# Minibinder variants against Shewanella denitrificans ApaG

Target, the protein ApaG: MSFPIDSIKIKVESHFLAQQSSLLEGKYVFSYTVTIVNLSDINVTLKSRHWIITDANGAESQVKGPGVVGETPTIAPNNAYQYTSGTVFETPVGFMHGRYTMESGLGETFEASIPSFRLAMPGVMQ

Starting minibinder, 85 residues: MKEVRRAFALAEVYLRYYTELLKDLRRQGKYPNQVKAAEEVLKLAREKAKILKKMLRKGKVDEKGDKRARELEKEIQKIIKEYFI

In silico complex, binder last:
């Protein structure tokens, strides 16, 4: 029986950190908060992440690694896991998307897509 | 010298961001590997900032210092990508 991947809902919110940024020197600091909701009736465990990060100049980088923020959380049915992380861009606008590799409580490994989200300094059109 | 200013600014961003992050991690008391990682980032960022500040005061690039600062940035990025993105 395949795990119902659509039962994993992912939302991301980003915030510009003006006090941490250096606008004159082109360093734009953002935080982003990820909320992962497990609407299935089986535990799921986040095993690894893969981020694709693109700035406004089209420069792309990728980040892969075990867990998130040093954790491999298990999310119980009808529960959520939330974490906040940060990144520094060379442009005032950028985008992130990616995936989590997850494991169900029955041992099936699957990928959950992280929807693309915009990271932008307030007042920037785009 | 523009590149030295930008590299110094990035080191200062690391110092501001990871100082606050380290305080939060210590208060929570649950994340010993992240605490060690943030401490190492701050150590490397302080050395990077010191090297670059010296160049800014003198108004010229020191080739050995510039090479060391780039090495420090690579080490910092490795830790950040593993623990903090």
């Amino acid at each position: 029986m395949s795990f119902p991947i659509d039962s994993i809902k992912i939302k991301v919110e980003s915030h510009f950190l003006a006090q941490q940024s250096s606008l004159l020197e082109g360093k734009y600091v953002f935080s982003y908060t990820v909320t992962i909701v497990n609407l299935s009736d089986i535990n799921v465990t986040l095993k690894s992440r893969h981020w694709i990060i693109t700035d406004a100049n089209g420069a792309e980088s990728q980040v892969k690694g075990p867990g998130v923020v040093g954790e491999t959380p298990t999310i119980a049915p009808n529960n959520a896991y939330q974490y906040t992380s940060g990144t520094v861009f060379e442009t005032p606008v950028g985008f992130m998307h990616g995936r989590y590799t997850m494991e169900s409580g029955l041992g099936e490994t699957f990928e959950a897509s992280i929807p693309s989200f915009r990271l932008a300094m307030p007042g920037v059109m785009q | 010298m523009k590149e030295v200013r930008r590299a110094f600014a990035l080191a200062e961003v690391y110092l501001r961001y990871y100082t606050e992050l380290l305080k939060d991690l210590r208060r929570q008391g649950k994340y010993p590997n992240q605490v060690k990682a943030a401490e190492e980032v701050l150590k490397l960022a302080r050395e990077k900032a010191k090297i670059l500040k010296k160049m800014l005061r003198k108004g010229k690039v020191d080739e050995k210092g510039d090479k060391r600062a780039r090495e420090l940035e690579k080490e910092i990025q490795k830790i950040i990508k593993e623990y903090f993105i």

The site spans several strands of ApaG and the adjoining loops. Binder helix 1 lies against target L17, Q19 to S21, E25, K27 and V29. The following loop and helix 2 meet target V69 to E71, and the binder's C-terminus reaches target R49, V63 and S85. All structures and binding effects here are computed, and none has been tested experimentally. Mutations are always in the binder.

1. If we introduce E to Q at position 20 and N to K at position 33, the prediction is tighter binding. Residue 20 only grazes target Q20 in either form, residue 33 has no lasting partner, and binder Y31 loses its hydrogen bond to target E71. The contacts do not explain the gain. This mutant becomes the running best.

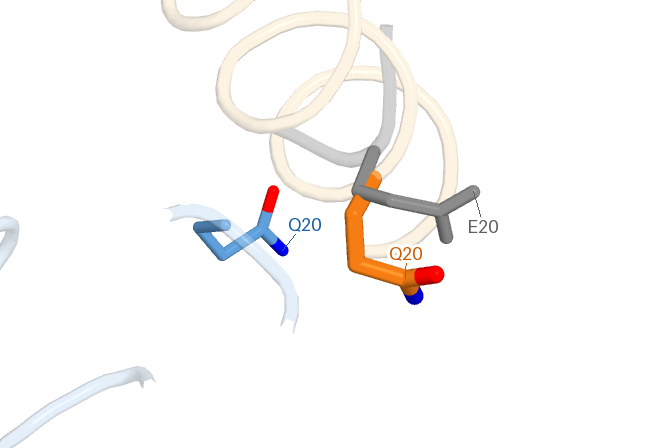
E to Q at position 20, with the old side chain gray, the new one orange and target Q20 blue. The close-ups each come from a single predicted structure, whose polar contacts are dashed; a bond that most other predictions lack is treated as absent in the text.

2. The complex with the binder bearing R to K at position 16 and D to I at position 66 is predicted to be far looser than with the running best. Binder R16 hydrogen-bonds to the backbone of target Q19, Q20 and S21, whereas lysine merely rests against Q20. Arginine's branched head may suit this run of backbone better, although a cost from position 66, which makes no stable contact, cannot be excluded.

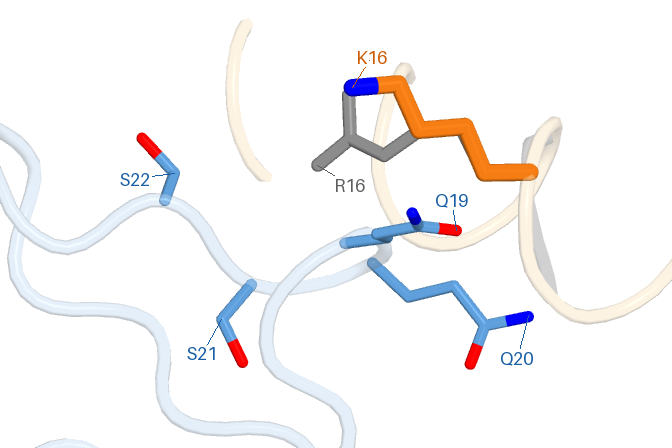
R to K at position 16, with target Q19, Q20, S21 and S22.

3. The mutant with R to Y at position 5 and Y to F at position 17 is expected to bind much more weakly than the running best. It cannot be placed reliably on the target. The mutations remove the charge that pairs with target E25 and the hydroxyl that presumably bonds to the backbone of target G86, but their effects are not separated.

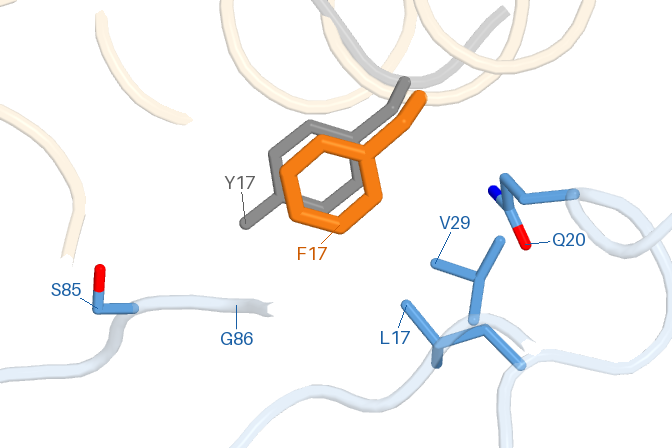
Y to F at position 17, with target L17, Q20, V29, S85 and G86.

4. If we introduce R to K at position 5 and Y to R at position 31, we expect tighter binding. Binder K5 preserves the salt bridge to target E25, while R31, in the loop, adds one to target E71 and contacts target V69. The new charge pair may outweigh the hydrogen bonds that binder Y17 and Q34 lose to the target backbone. Both mutations are carried forward.

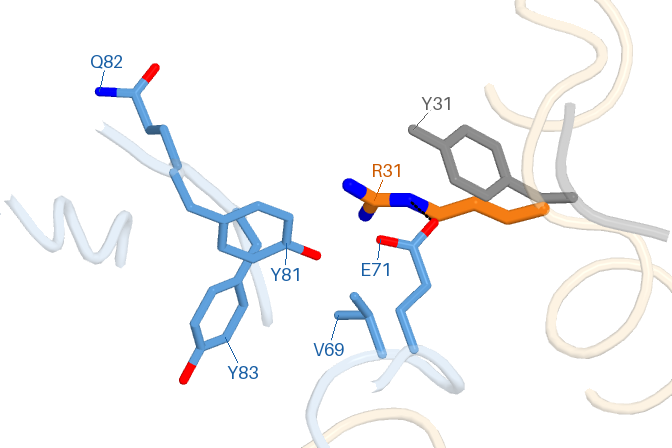
Y to R at position 31, with target V69, E71, Y81, Q82 and Y83.

5. With Y to I at position 17 and K to N at position 33, the complex is predicted to be far looser. Residue 17 trades contact with target L17 for V29, binder V13 loses V29, and binder R16 loses its bond to target Q19. Residue 33 only brushes target G70 either way, so the missing aromatic ring is the more plausible cause.

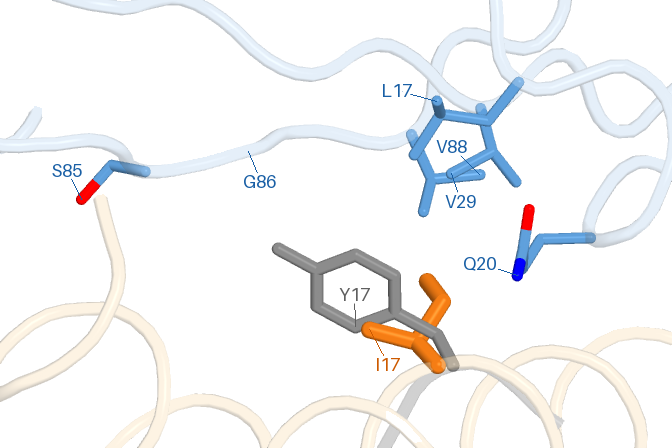
Y to I at position 17, with target L17, Q20, V29 and G86.

6. The mutant with E to Q at position 82 and I to W at position 85 is predicted to show much weaker binding. Both original residues bond to target R49 through their backbones, and I85 lies against target V63. The mutant has no dependable modelled arrangement, so crowding by the bulky tryptophan is only a conjecture.

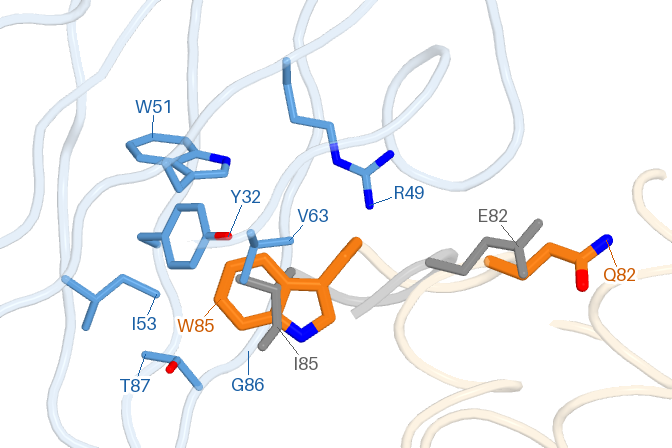
I to W at position 85 and E to Q at position 82, with target R49, W51, I53 and V63.

7. If we introduce Q to I at position 34 and F to N at position 84, predicted binding is far looser. In the running best, Q34 contacts target V69 and F84 shares a backbone hydrogen bond with target G86. The mutant's placement is uncertain. Asparagine could make the same backbone bond, so the lost ring or a β-branched residue in helix 2 may be responsible.

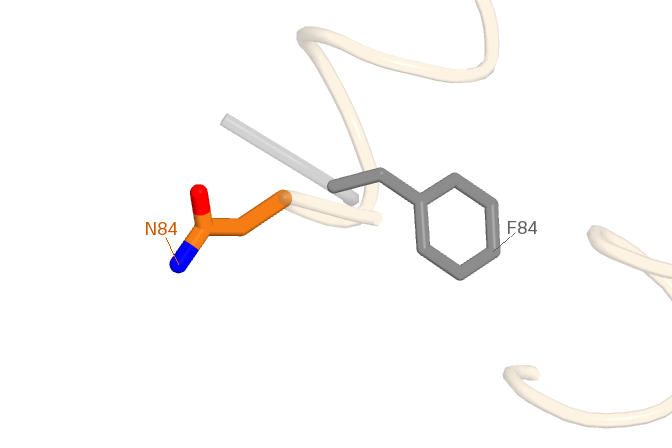
F to N at position 84, with the old binder laid onto the new pose and no target residue near enough to draw.

8. The complex bearing V to Q at position 13 and R to F at position 31 is expected to be much looser, and its geometry is unresolved. A longer, polar side chain replaces the valine that lies against target K27 and V29, and phenylalanine cannot form the salt bridge to target E71. Either change could contribute.

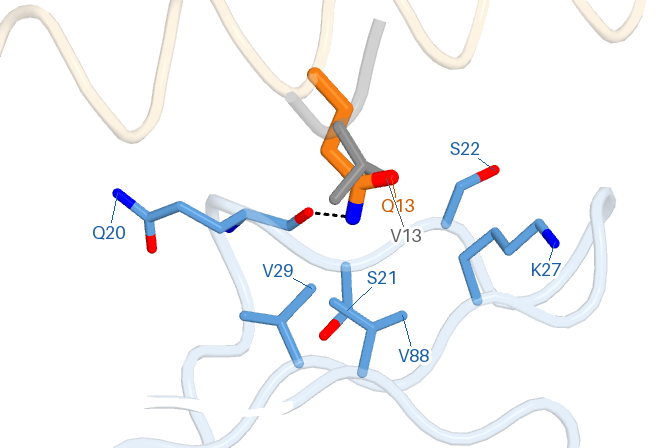
V to Q at position 13, with target Q20, K27, V29 and V88.

9. The mutant with A to D at position 9 and E to W at position 82 is predicted to bind far more weakly. Where alanine sits against target E25, aspartate brings a like charge, and repulsion may shift helix 1: binder L10, V13 and R16 each lose a contact, although V13 gains target V88. Binder W82 keeps the backbone bond to target R49 and adds contact with target P66.

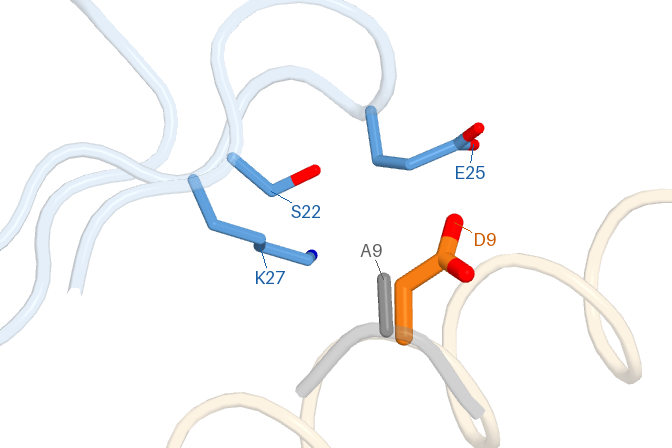
A to D at position 9, with target S22, E25 and K27.

10. If we introduce L to E at position 10 and Q to Y at position 20, we expect much looser binding. Residue 10 still meets target K27, the tyrosine settles against target Q20, and binder R31 gains a bond to the backbone of target Q82. However, binder V13 loses target V29 and binder R16 loses its bonds to target Q19 and Q20, suggesting a less well seated helix 1.

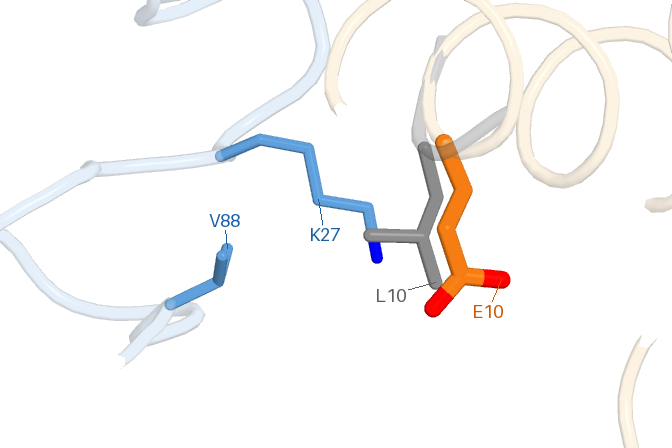
L to E at position 10, with target K27 and V88.

11. With F to L at position 8 and Q to E at position 20, the complex is predicted to be about as tight as with the running best, which is retained. Before and after, residue 8 has no persistent partner and residue 20 only skims target Q20. This hints that glutamine at position 20 contributes little to the gain in mutant 1.

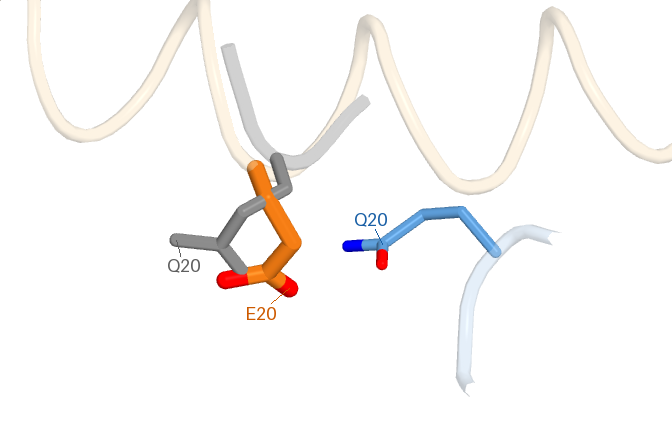
Q to E at position 20, with target Q20.

12. The mutant with K to I at position 5 and V to L at position 13 is expected to show far weaker binding. Isoleucine gives up the salt bridge to target E25. Leucine keeps contact with target K27 and V29, but binder L10 loses K27 and binder R16 loses its bonds to target Q19 and Q20. The lost charge or the added bulk may displace the helix.

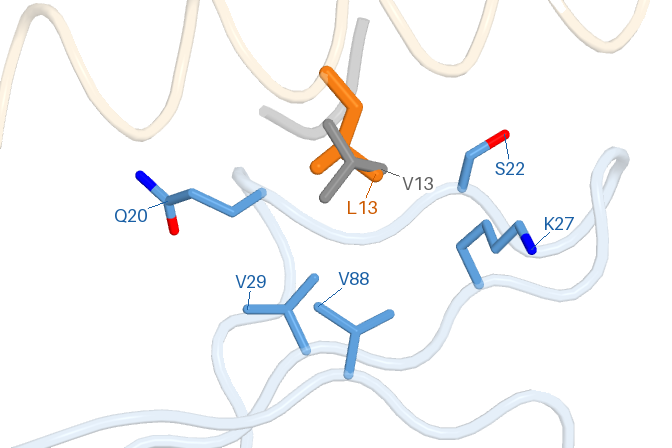
V to L at position 13, with target Q20, K27, V29 and V88.

13. If we introduce R to Y at position 31 and Q to G at position 34, predicted binding tightens. The restored tyrosine stays against target V69 and E71, exchanging the salt bridge for a hydrogen bond to target Y81. Glycine hardly reaches V69, but binder L25 now contacts it, binder K33 meets target G70, and binder Y17 regains its bond to target G86. Removing the side chain at 34 may let the target loop fit more closely. This mutant becomes the running best.

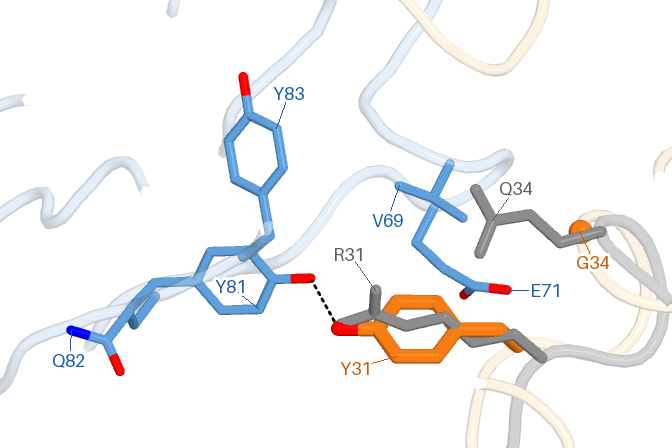
R to Y at position 31 and Q to G at position 34, with target V69, E71 and Y81.

14. The complex bearing V to A at position 13 and Y to F at position 17 is predicted to be about as tight as before. Alanine largely withdraws from target K27 and V29. Phenylalanine loses the bond to target G86 but touches target L17, Q20, V29, S85 and G86, while binder L10 gains target V88. This broader packing may offset the loss of binder R16's hydrogen bonds to the target backbone. Neither mutation is kept.

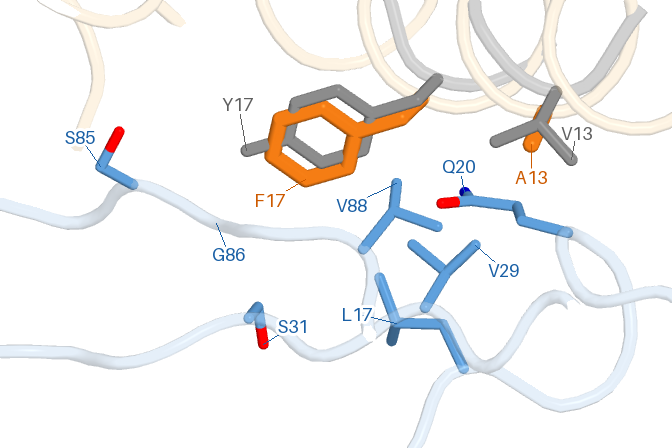
Y to F at position 17 and V to A at position 13, with target L17, Q20, V29, S85 and G86.

15. The mutant with Q to H at position 20 and K to Q at position 81 is expected to bind on par with the running best, which stands. Histidine finds no lasting partner. Glutamine retains contact with target V63 and the backbone bond to target R49, neither of which appears to need lysine's charge.

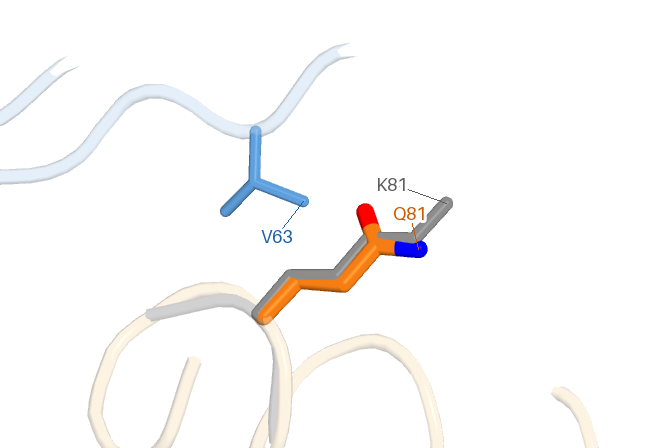
K to Q at position 81, with target V63.

The best design overall is mutant 13, which has a confidently modelled interface and is predicted to bind far better than the start. Its net mutations are R to K at position 5, E to Q at position 20, N to K at position 33 and Q to G at position 34.

Final sequence: MKEVKRAFALAEVYLRYYTQLLKDLRRQGKYPKGVKAAEEVLKLAREKAKILKKMLRKGKVDEKGDKRARELEKEIQKIIKEYFI

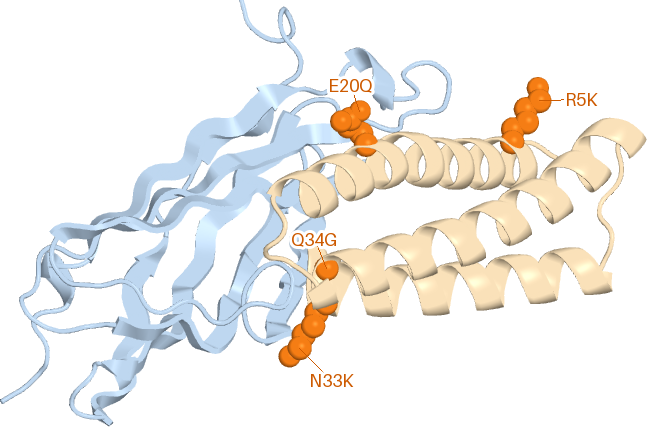
The final complex, with the target pale blue, the binder pale orange and side chains that differ from the start as orange spheres.

The predictions favor a binder that holds ApaG in three places. On helix 1, they favor a small uncharged residue at 9 beside target E25, leucine at 10 and a compact nonpolar residue at 13 over target K27 and V29, arginine at 16, and an aromatic ring at 17. A positive residue at 5 accompanies every well-ranked design, although it is not among the final contacts. At the target's V69 to E71 loop, they favor binder L25, Y31 and K33 together with G34. At the C-terminus, residues 81 to 85 supply backbone hydrogen bonds to target R49, V69 and S85, with hydrophobic side chains at 84 and 85 against target V69 and V63. The changes to avoid, each inferred from paired mutations, are an acid at 9 or 10, a larger residue at 13, lysine at 16, loss of the ring at 17 or 84, and tryptophan at 85.